# Designing a minibinder for an Austropuccinia psidii DUF4939 protein

The starting design is a 94-residue minibinder that lays two helices against a DUF4939 domain-containing protein from Austropuccinia psidii MF-1. All structures and changes in binding here come from computation, not experiment.

Target: MGQLTQAVSPRDTSKSPAFKTTSMKAPDSFDGTKAYKLGGFIQSCQLIFHNDPESFFSDRKKVLYSNSFLTGRAGKWIEPYLSNISNKDPSSLLNNWQLFETQLFTLFGNPNGVRKAEQE

Starting design: SSKFSIKKILSKFEIRALKAMVKRMEKADDDDDLARQIKRIIVFLLVLLEDDEDDDDNKEDRKKIIKYLKKVQKLLKKGDPEKAKEKLMKLVFN

The two are predicted to dock like this:
Amino acid sequence: MGQLTQAVSPRDTSKSPAFKTTSMKAPDSFDGTKAYKLGGFIQSCQLIFHNDPESFFSDRKKVLYSNSFLTGRAGKWIEPYLSNISNKDPSSLLNNWQLFETQLFTLFGNPNGVRKAEQE
Amino acid sequence: SSKFSIKKILSKFEIRALKAMVKRMEKADDDDDLARQIKRIIVFLLVLLEDDEDDDDNKEDRKKIIKYLKKVQKLLKKGDPEKAKEKLMKLVFN
């Protein structure tokens, strides 16, 4: 018992742009120890969100998806928020992509990068 | 038997995320780490299941999966993460 079966494509891609499906790789895990990797991690998540807007319409789904690839220090940082998953308040980072992204950069990233994004 | 398939509800990207989380769960070092990994999978699935009032085709399956996941949560609260893992794997690989 170690495989999910996907022998036949359950979605017909002949209608849609096949070129966009080439980036179907999941993001690499981010453990919070190498700040220079955070930008690439966020970019990988964002590309997936843009490729499947029906699944990722909600900030809550975006944050939970990205959380699934947080390990190590970063994974431990988010654990208290996961304990309060029933909280649907937009002021909670679980329901607010921008807050989630900003906190990640503040805690594990390059401070100059966060400051520049806020000026744009 | 009544089979419910999570692939009807999850996108390709979400299935890949689930696979990655299951892989980490299988590498858990101890019961505390195992419980943490299972909790992350349950939270991921519960959020993905809560959102689609318009998905009438899968409505009963979603209810069954949610009820199943709540049973897995109870096993974690009772301190039995190995049994919780067994039940979760049946859902994921069924």
């Amino acid at each position: 018992m170690g495989q999910l079966t996907q022998a036949v494509s359950p979605r017909d891609t002949s209608k849609s742009p096949a070129f966009k499906t080439t980036s179907m790789k999941a993001p690499d895990s981010f453990d919070g120890t190498k700040a220079y990797k955070l930008g690439g991690f966020i970019q990988s998540c964002q590309l997936i969100f843009h490729n499947d807007p029906e699944s990722f319409f909600s900030d809550r789904k975006k944050v939970l998806y990205s959380n699934s690839f947080l390990t190590g220090r970063a994974g431990k940082w988010i654990e208290p928020y996961l304990s309060n998953i029933s909280n649907k308040d937009p002021s909670s980072l679980l329901n607010n992509w921008q807050l989630f992204e900003t906190q990640l950069f503040t805690l594990f990233g390059n401070p100059n990068g966060v400051r520049k994004a806020e000026q744009e | 038997s009544s089979k419910f398939s999570i692939k009807k509800i999850l996108s390709k990207f979400e299935i890949r995320a689930l696979k990655a989380m299951v892989k980490r769960m299988e590498k858990a070092d101890d019961d505390d780490d195992l419980a943490r990994q299972i909790k992350r999978i349950i939270v991921f699935l519960l959020v993905l299941l809560e959102d689609d009032e318009d998905d009438d085709d899968n409505k009963e399956d979603r209810k069954k999966i949610i009820k199943y996941l709540k049973k897995v949560q109870k096993l974690l609260k009772k301190g039995d993460p190995e049994k919780a893992k067994e039940k979760l794997m049946k859902l994921v690989f069924n």

On binder helix 1, Phe13 nestles among target Met24, Ile48, Asn51, Asp52 and Tyr65, while Ala17 and Ala20 face target Phe69. On helix 2, Val43 and Val47 meet target Ile85, flanked by salt bridges from binder Arg36 and Glu50. Each candidate is built from, and compared with, the best design so far: the incumbent.

## The arginine contacts and the aromatic pocket

What does p.Arg24Asn/p.Asp56Lys do? Computed binding goes down. On helix 1, Asn24 still touches target Thr71 but loses arginine's hydrogen bonds to target Ser29 and the Ser68 backbone, and the binder shifts. Position 56, on helix 3, makes no stable contact, so asparagine's shorter reach is the likelier cause.

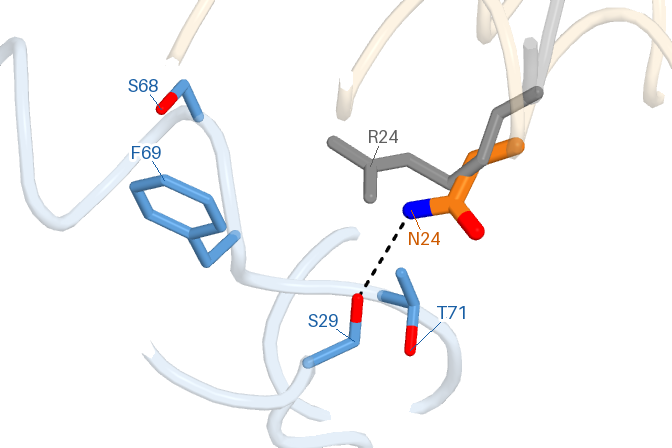
Binder p.Arg24Asn beside target Ser29, Ser68 and Thr71, with the old side chain gray, the new one orange and target residues blue. Each close-up shows one of several predicted models, with close polar atoms joined by dashes; the discussion ignores those that don't recur across predictions.

How does p.Phe13Ile/p.Arg40Asp fare? Computed binding drops sharply, and the binder cannot be placed reliably. Phe13 had filled its pocket, while Arg40, on helix 2, hydrogen-bonded to the target backbone at Asn67, Leu70 and Gly75. Isoleucine lacks the ring and aspartate cannot donate those bonds, so either could be responsible.

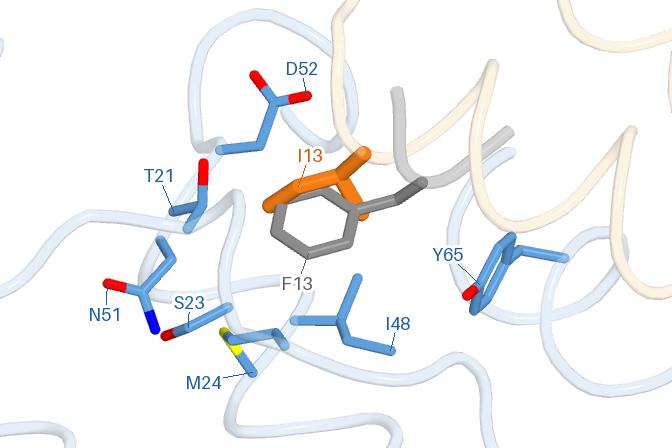
Binder p.Phe13Ile among target Met24, Ile48 and Tyr65.

What follows from p.Phe13Tyr/p.Asn58Gly? Computed binding goes up, making this the incumbent. Tyr13 keeps the aromatic packing, reaches target Phe56, and adds hydrogen bonds to target Asn51 and the Thr22 and Met24 backbone. With position 58 on helix 3 out of contact, the gain probably comes from a hydroxyl suiting this partly polar pocket.

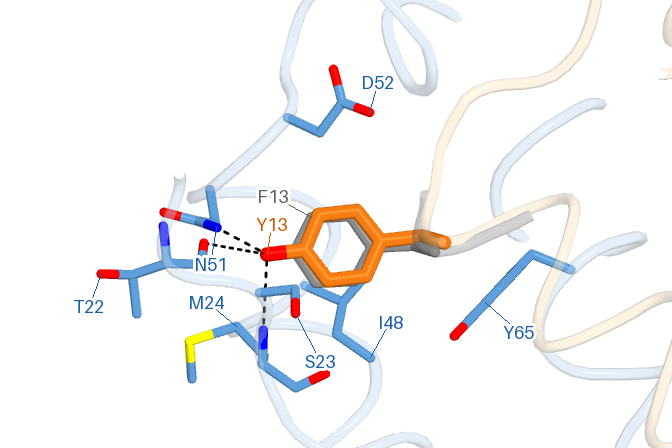
Binder p.Phe13Tyr with target Thr22, Met24 and Asn51.

## The helix 2 face and its neighbors

Does p.Val43Phe/p.Glu50Gln change anything? Computed binding holds about level, and the incumbent stays. Phe43 extends its packing from target Ile85 to Leu64 and Leu82. Gln50 gives up the salt bridges to target Arg60 and Lys88, but binder Asp51 takes them over, perhaps compensating.

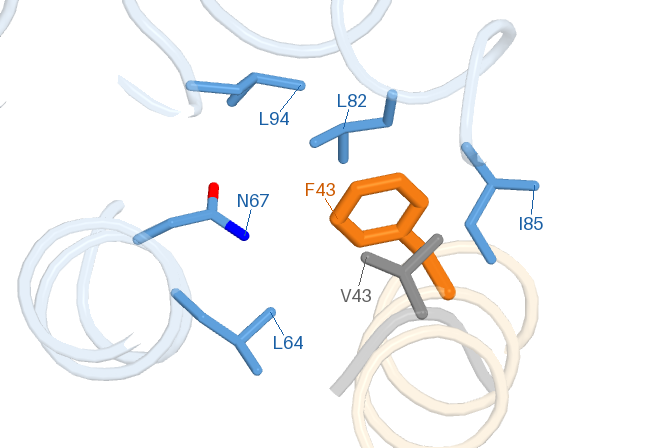
Binder p.Val43Phe near target Leu64, Leu82 and Ile85.

What about p.Arg24Asn/p.Glu50Met? Computed binding falls steeply. Asn24 loses the bond to the target Ser68 backbone, and Met50 loses the salt bridges, with binder Asp51 picking up only target Arg60. Binder Tyr13 also lets go of target Asn51. These polar losses may add up.

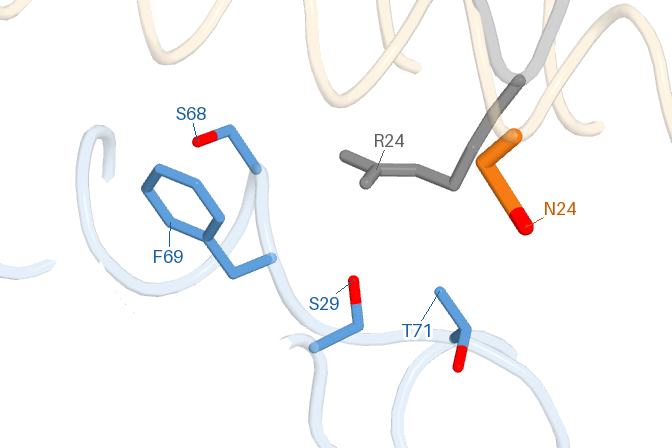
Binder p.Arg24Asn facing target Ser68 and Thr71.

Where does p.Arg36Gln/p.Phe44Val lead? Computed binding goes far down. Neutral Gln36 still touches target Glu79 but forms no salt bridge, and Val44 only grazes target Leu64 and Ser68, where the ring had rested. Both losses on helix 2 could contribute.

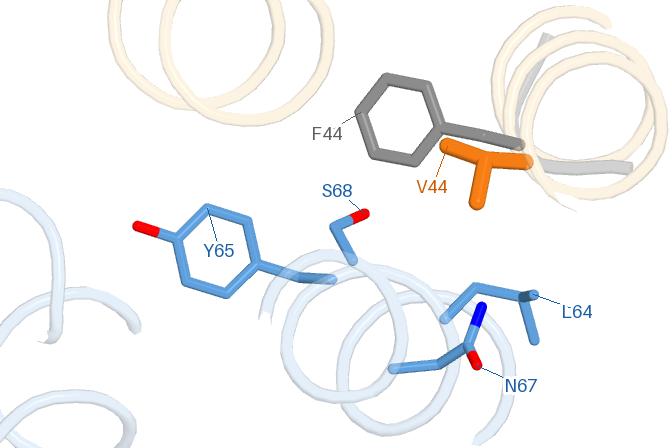
Binder p.Phe44Val opposite target Leu64, Asn67 and Ser68.

How does p.Val47Ile/p.Asp54Gly compare? Computed binding rises, and both substitutions are carried forward. Ile47 meets the same target residues as valine, Arg60, Leu64 and Ile85, while binder Val43 gains contact with target Leu82. The extra carbon may fill this patch more snugly, though an effect of Gly54, in a loop off the interface, cannot be excluded.

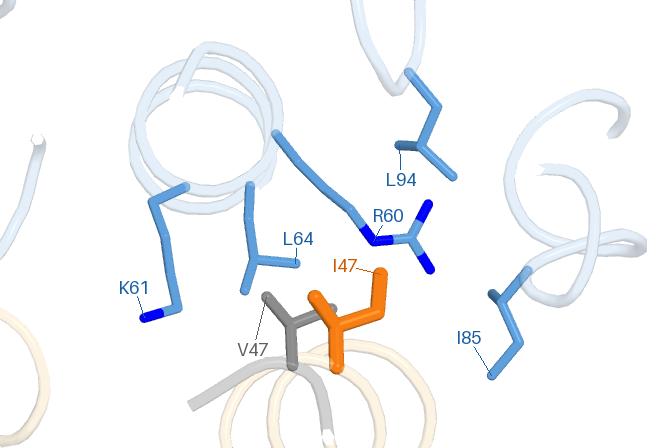
Binder p.Val47Ile against target Arg60, Leu64 and Ile85.

## The polar rim

What happens with p.Arg24Asn/p.Leu76Val? Computed binding declines. Asn24 forfeits the hydrogen bonds to target Ser29 and Ser68 and merely brushes Thr71. Position 76, on helix 3, has no lasting target contact. Asn24 has now accompanied a drop with different partners, which suggests that arginine matters here.

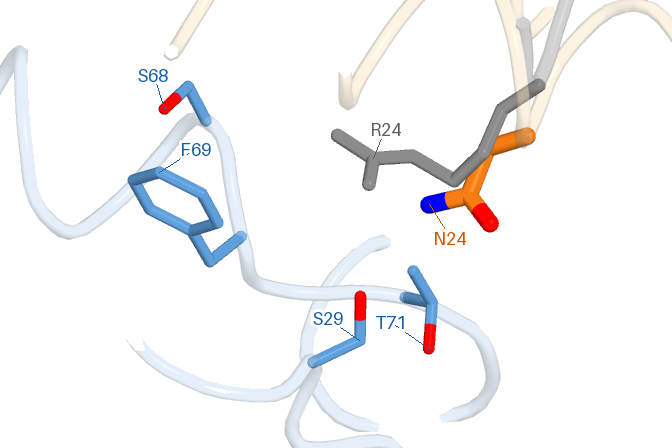
Binder p.Arg24Asn alongside target Ser29, Ser68 and Thr71.

What is the effect of p.Arg36Lys/p.Leu48Gln? Computed binding is essentially unchanged, and neither is kept. Lys36 loses the salt bridge to target Glu79 and remains near the like charge of target Lys76. On helix 2, Gln48 preserves packing against target Lys61 and Leu64 and adds a hydrogen bond to that lysine, possibly offsetting the loss.

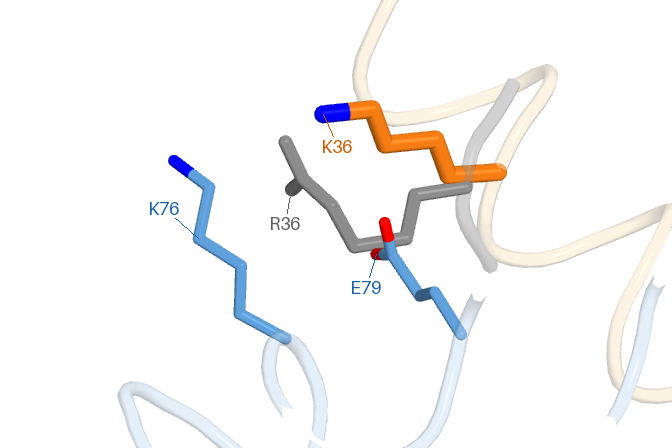
Binder p.Arg36Lys near target Lys76 and Glu79.

## The helix 1 face and nearby sites

How does p.Ala17Leu/p.Phe44Tyr turn out? Computed binding plunges, leaving no trustworthy model of the complex. Ala17 had sat against target Tyr65 and Phe69, where leucine may not fit. A new hydroxyl at binder position 44, beside target Leu64, could also interfere.

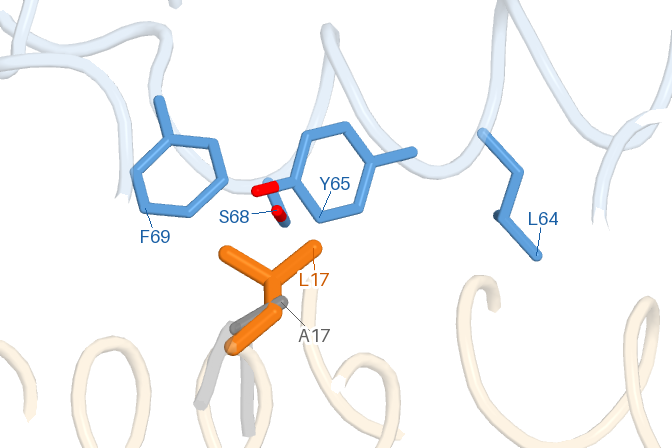
Binder p.Ala17Leu, overlaid on the earlier design's pose, with target Tyr65 and Phe69.

And p.Tyr13Trp/p.Arg40Ile? Computed binding goes down a long way, and the binder's placement is uncertain. Tryptophan may crowd the pocket and lacks tyrosine's hydroxyl, while isoleucine cannot replace arginine's hydrogen bonds to target Asn67 and Leu70. Their effects cannot be separated.

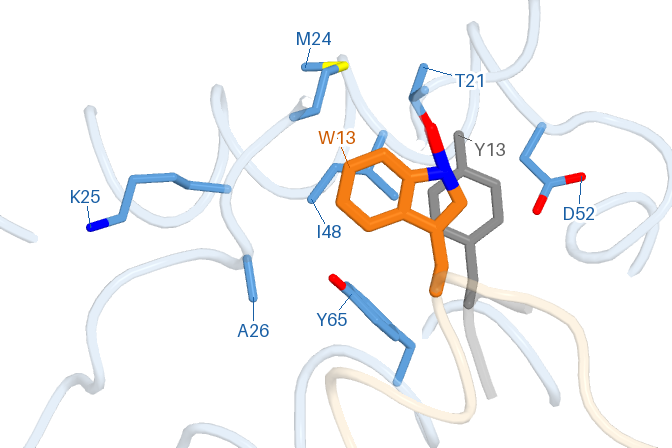
Binder p.Tyr13Trp among target Met24, Ile48 and Tyr65.

What comes of p.Arg16Gln/p.Met21Leu? Computed binding goes up, and this helix 1 pair joins the incumbent. Gln16 keeps the hydrogen bond to the target Met24 backbone, trades a bond to target Ser23 for one to Tyr65, and lies against Ala26. Leu21 touches target Ser68 as methionine did. The new contacts point toward glutamine, although leucine may help.

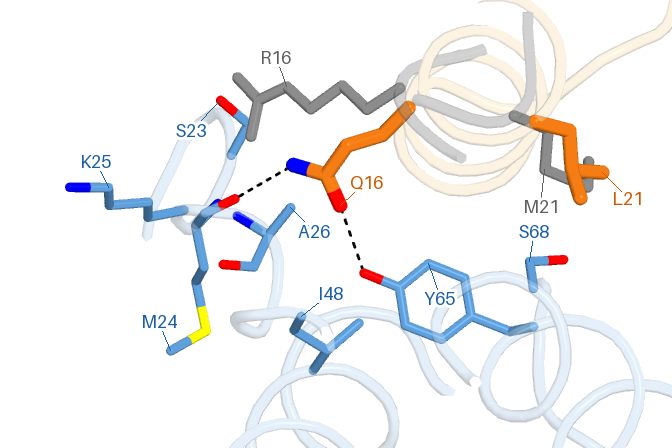
Binder p.Arg16Gln/p.Met21Leu with target Met24, Ala26, Tyr65 and Ser68.

How does p.Gln16Ser/p.Glu50Val perform? It lowers computed binding. Ser16 seems too short to keep the hydrogen bonds to target Met24 and Tyr65. Val50 loses the salt bridges to target Arg60 and Lys88, but binder Asp51 again inherits them, which casts suspicion on serine without clearing valine.

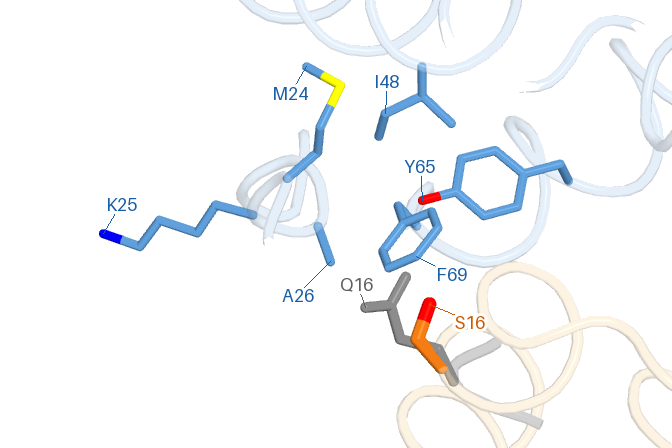
Binder p.Gln16Ser near target Met24, Ala26 and Tyr65.

## The periphery and the pocket's surroundings

What does p.Ile6Val/p.Ile65Ala bring? Computed binding stays much the same, so the incumbent stands. Neither binder site, one in a loop and one on helix 3, holds contact with the target. Binder Glu50 loses its salt bridges here, suggesting that they are not essential.

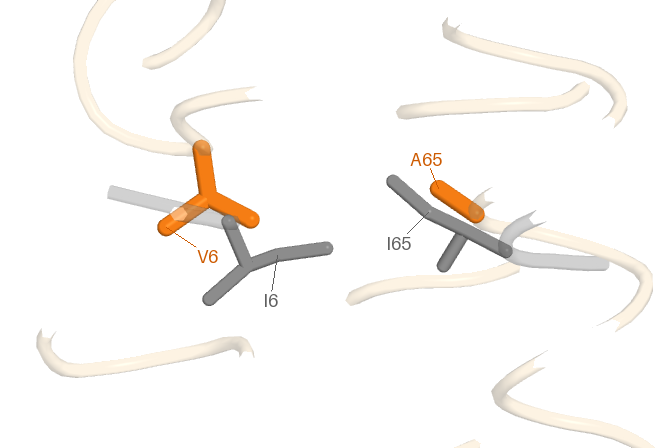
Binder p.Ile6Val/p.Ile65Ala, with no target residue near enough to draw.

Where does p.Lys12Tyr/p.Leu46Met land? Computed binding is about even, and the pair is not adopted. On helix 1, Tyr12 settles against target Ser23, which lysine only skimmed. On helix 2, Met46 meets target Ile85 just as leucine did. Both sites appear tolerant of these changes.

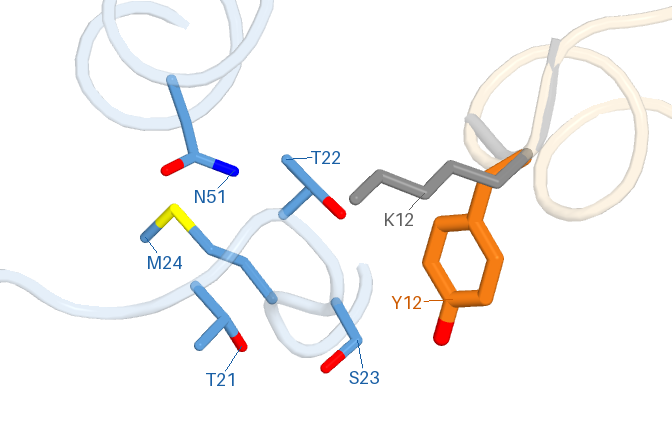
Binder p.Lys12Tyr beside target Thr21, Ser23 and Asn51.

What results from p.Tyr13Phe/p.Ala17Ile? Computed binding falls heavily, with no dependable arrangement to inspect. Phenylalanine removes the pocket hydroxyl, but the starting design docked with it. Branched Ile17 crowding target Tyr65 and Phe69 is therefore the stronger suspect, consistent with the Leu17 candidate.

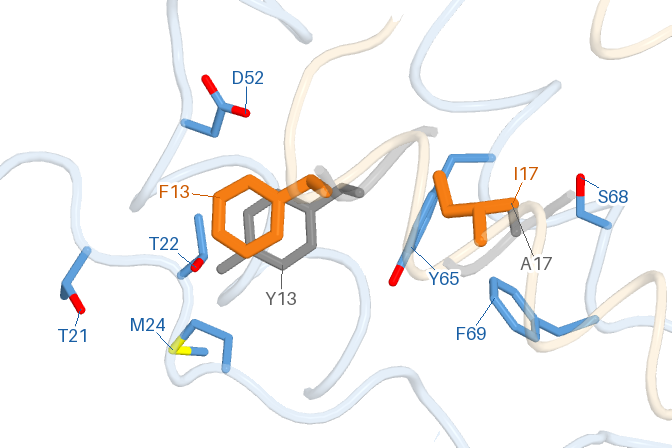
Binder p.Tyr13Phe/p.Ala17Ile with target Met24, Tyr65 and Phe69.

How about p.Gln16Ile/p.Leu46Met? Computed binding goes down. Ile16 loses the hydrogen bonds to target Met24 and Tyr65 and scarcely reaches Ala26. Binder Met46 still meets target Ile85 and appeared harmless earlier, so position 16 probably explains the drop.

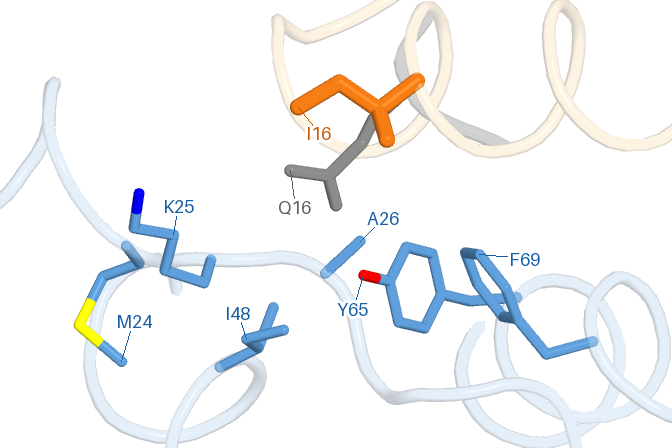
Binder p.Gln16Ile facing target Met24, Ala26 and Tyr65.

What does p.Lys12Tyr/p.Glu50Phe do? Computed binding decreases. Tyr12 only brushes target Met24, while Phe50 exchanges its salt bridges for contact with target Ile85. Since Tyr12 seemed tolerated before, a ring beside this charged patch may be the problem. Binder Asp51 takes over the bridges, however, so the contacts do not fully explain the result.

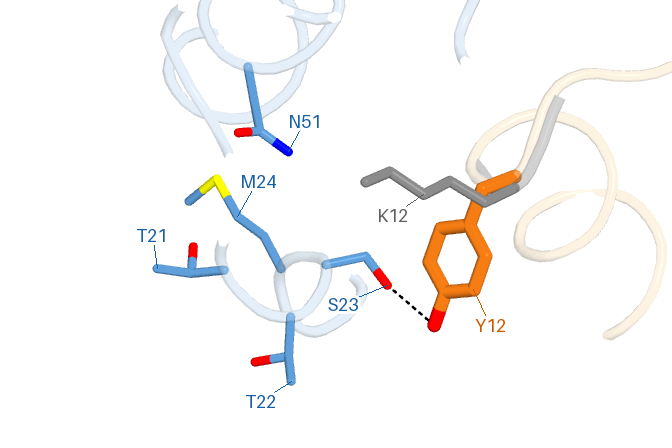
Binder p.Lys12Tyr near target Ser23, Met24 and Asn51.

## The whole interface

The best design overall carries p.Phe13Tyr/p.Arg16Gln/p.Met21Leu/p.Val47Ile/p.Asp54Gly/p.Asn58Gly. Its computed binding is far above the starting design's, and its interface is predicted with confidence.

Final design: SSKFSIKKILSKYEIQALKALVKRMEKADDDDDLARQIKRIIVFLLILLEDDEGDDDGKEDRKKIIKYLKKVQKLLKKGDPEKAKEKLMKLVFN

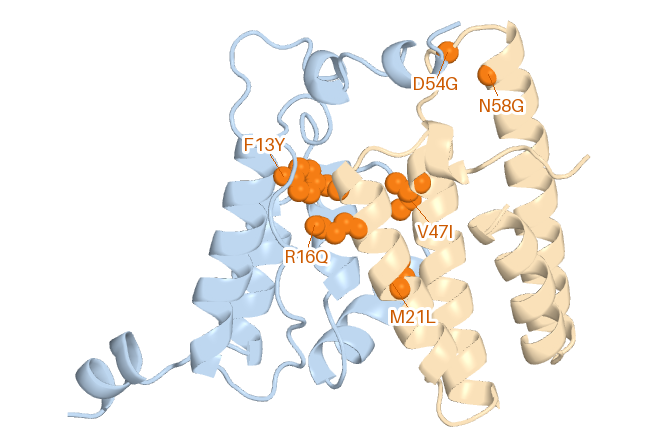
The final complex, with the target pale blue, the binder pale orange and side chains that differ from the start as orange spheres.

Because substitutions came in pairs, preferences at single positions are inferences. On binder helix 1, the predictions favor Tyr13, whose ring and hydroxyl suit the pocket around target Met24 and Asn51, and Gln16, which bridges the target backbone and Tyr65. They also favor small Ala17 against the target's aromatic rings, Leu21 on target Ser68, and the long hydrogen-bond donor Arg24.

On helix 2, they favor Arg40 against the target backbone and a hydrophobic face, including Phe44 and Ile47, over target Leu64 and Ile85. Binder Arg36 and Glu50 complement target charges at the rim, though some candidates lose their salt bridges at no evident cost.

The predictions argue against bulk at binder position 17, isoleucine or tryptophan at 13, a small side chain at 44, hydrophobic residues at 50, and substitutions that remove the hydrogen bonds at 16, 24 or 40.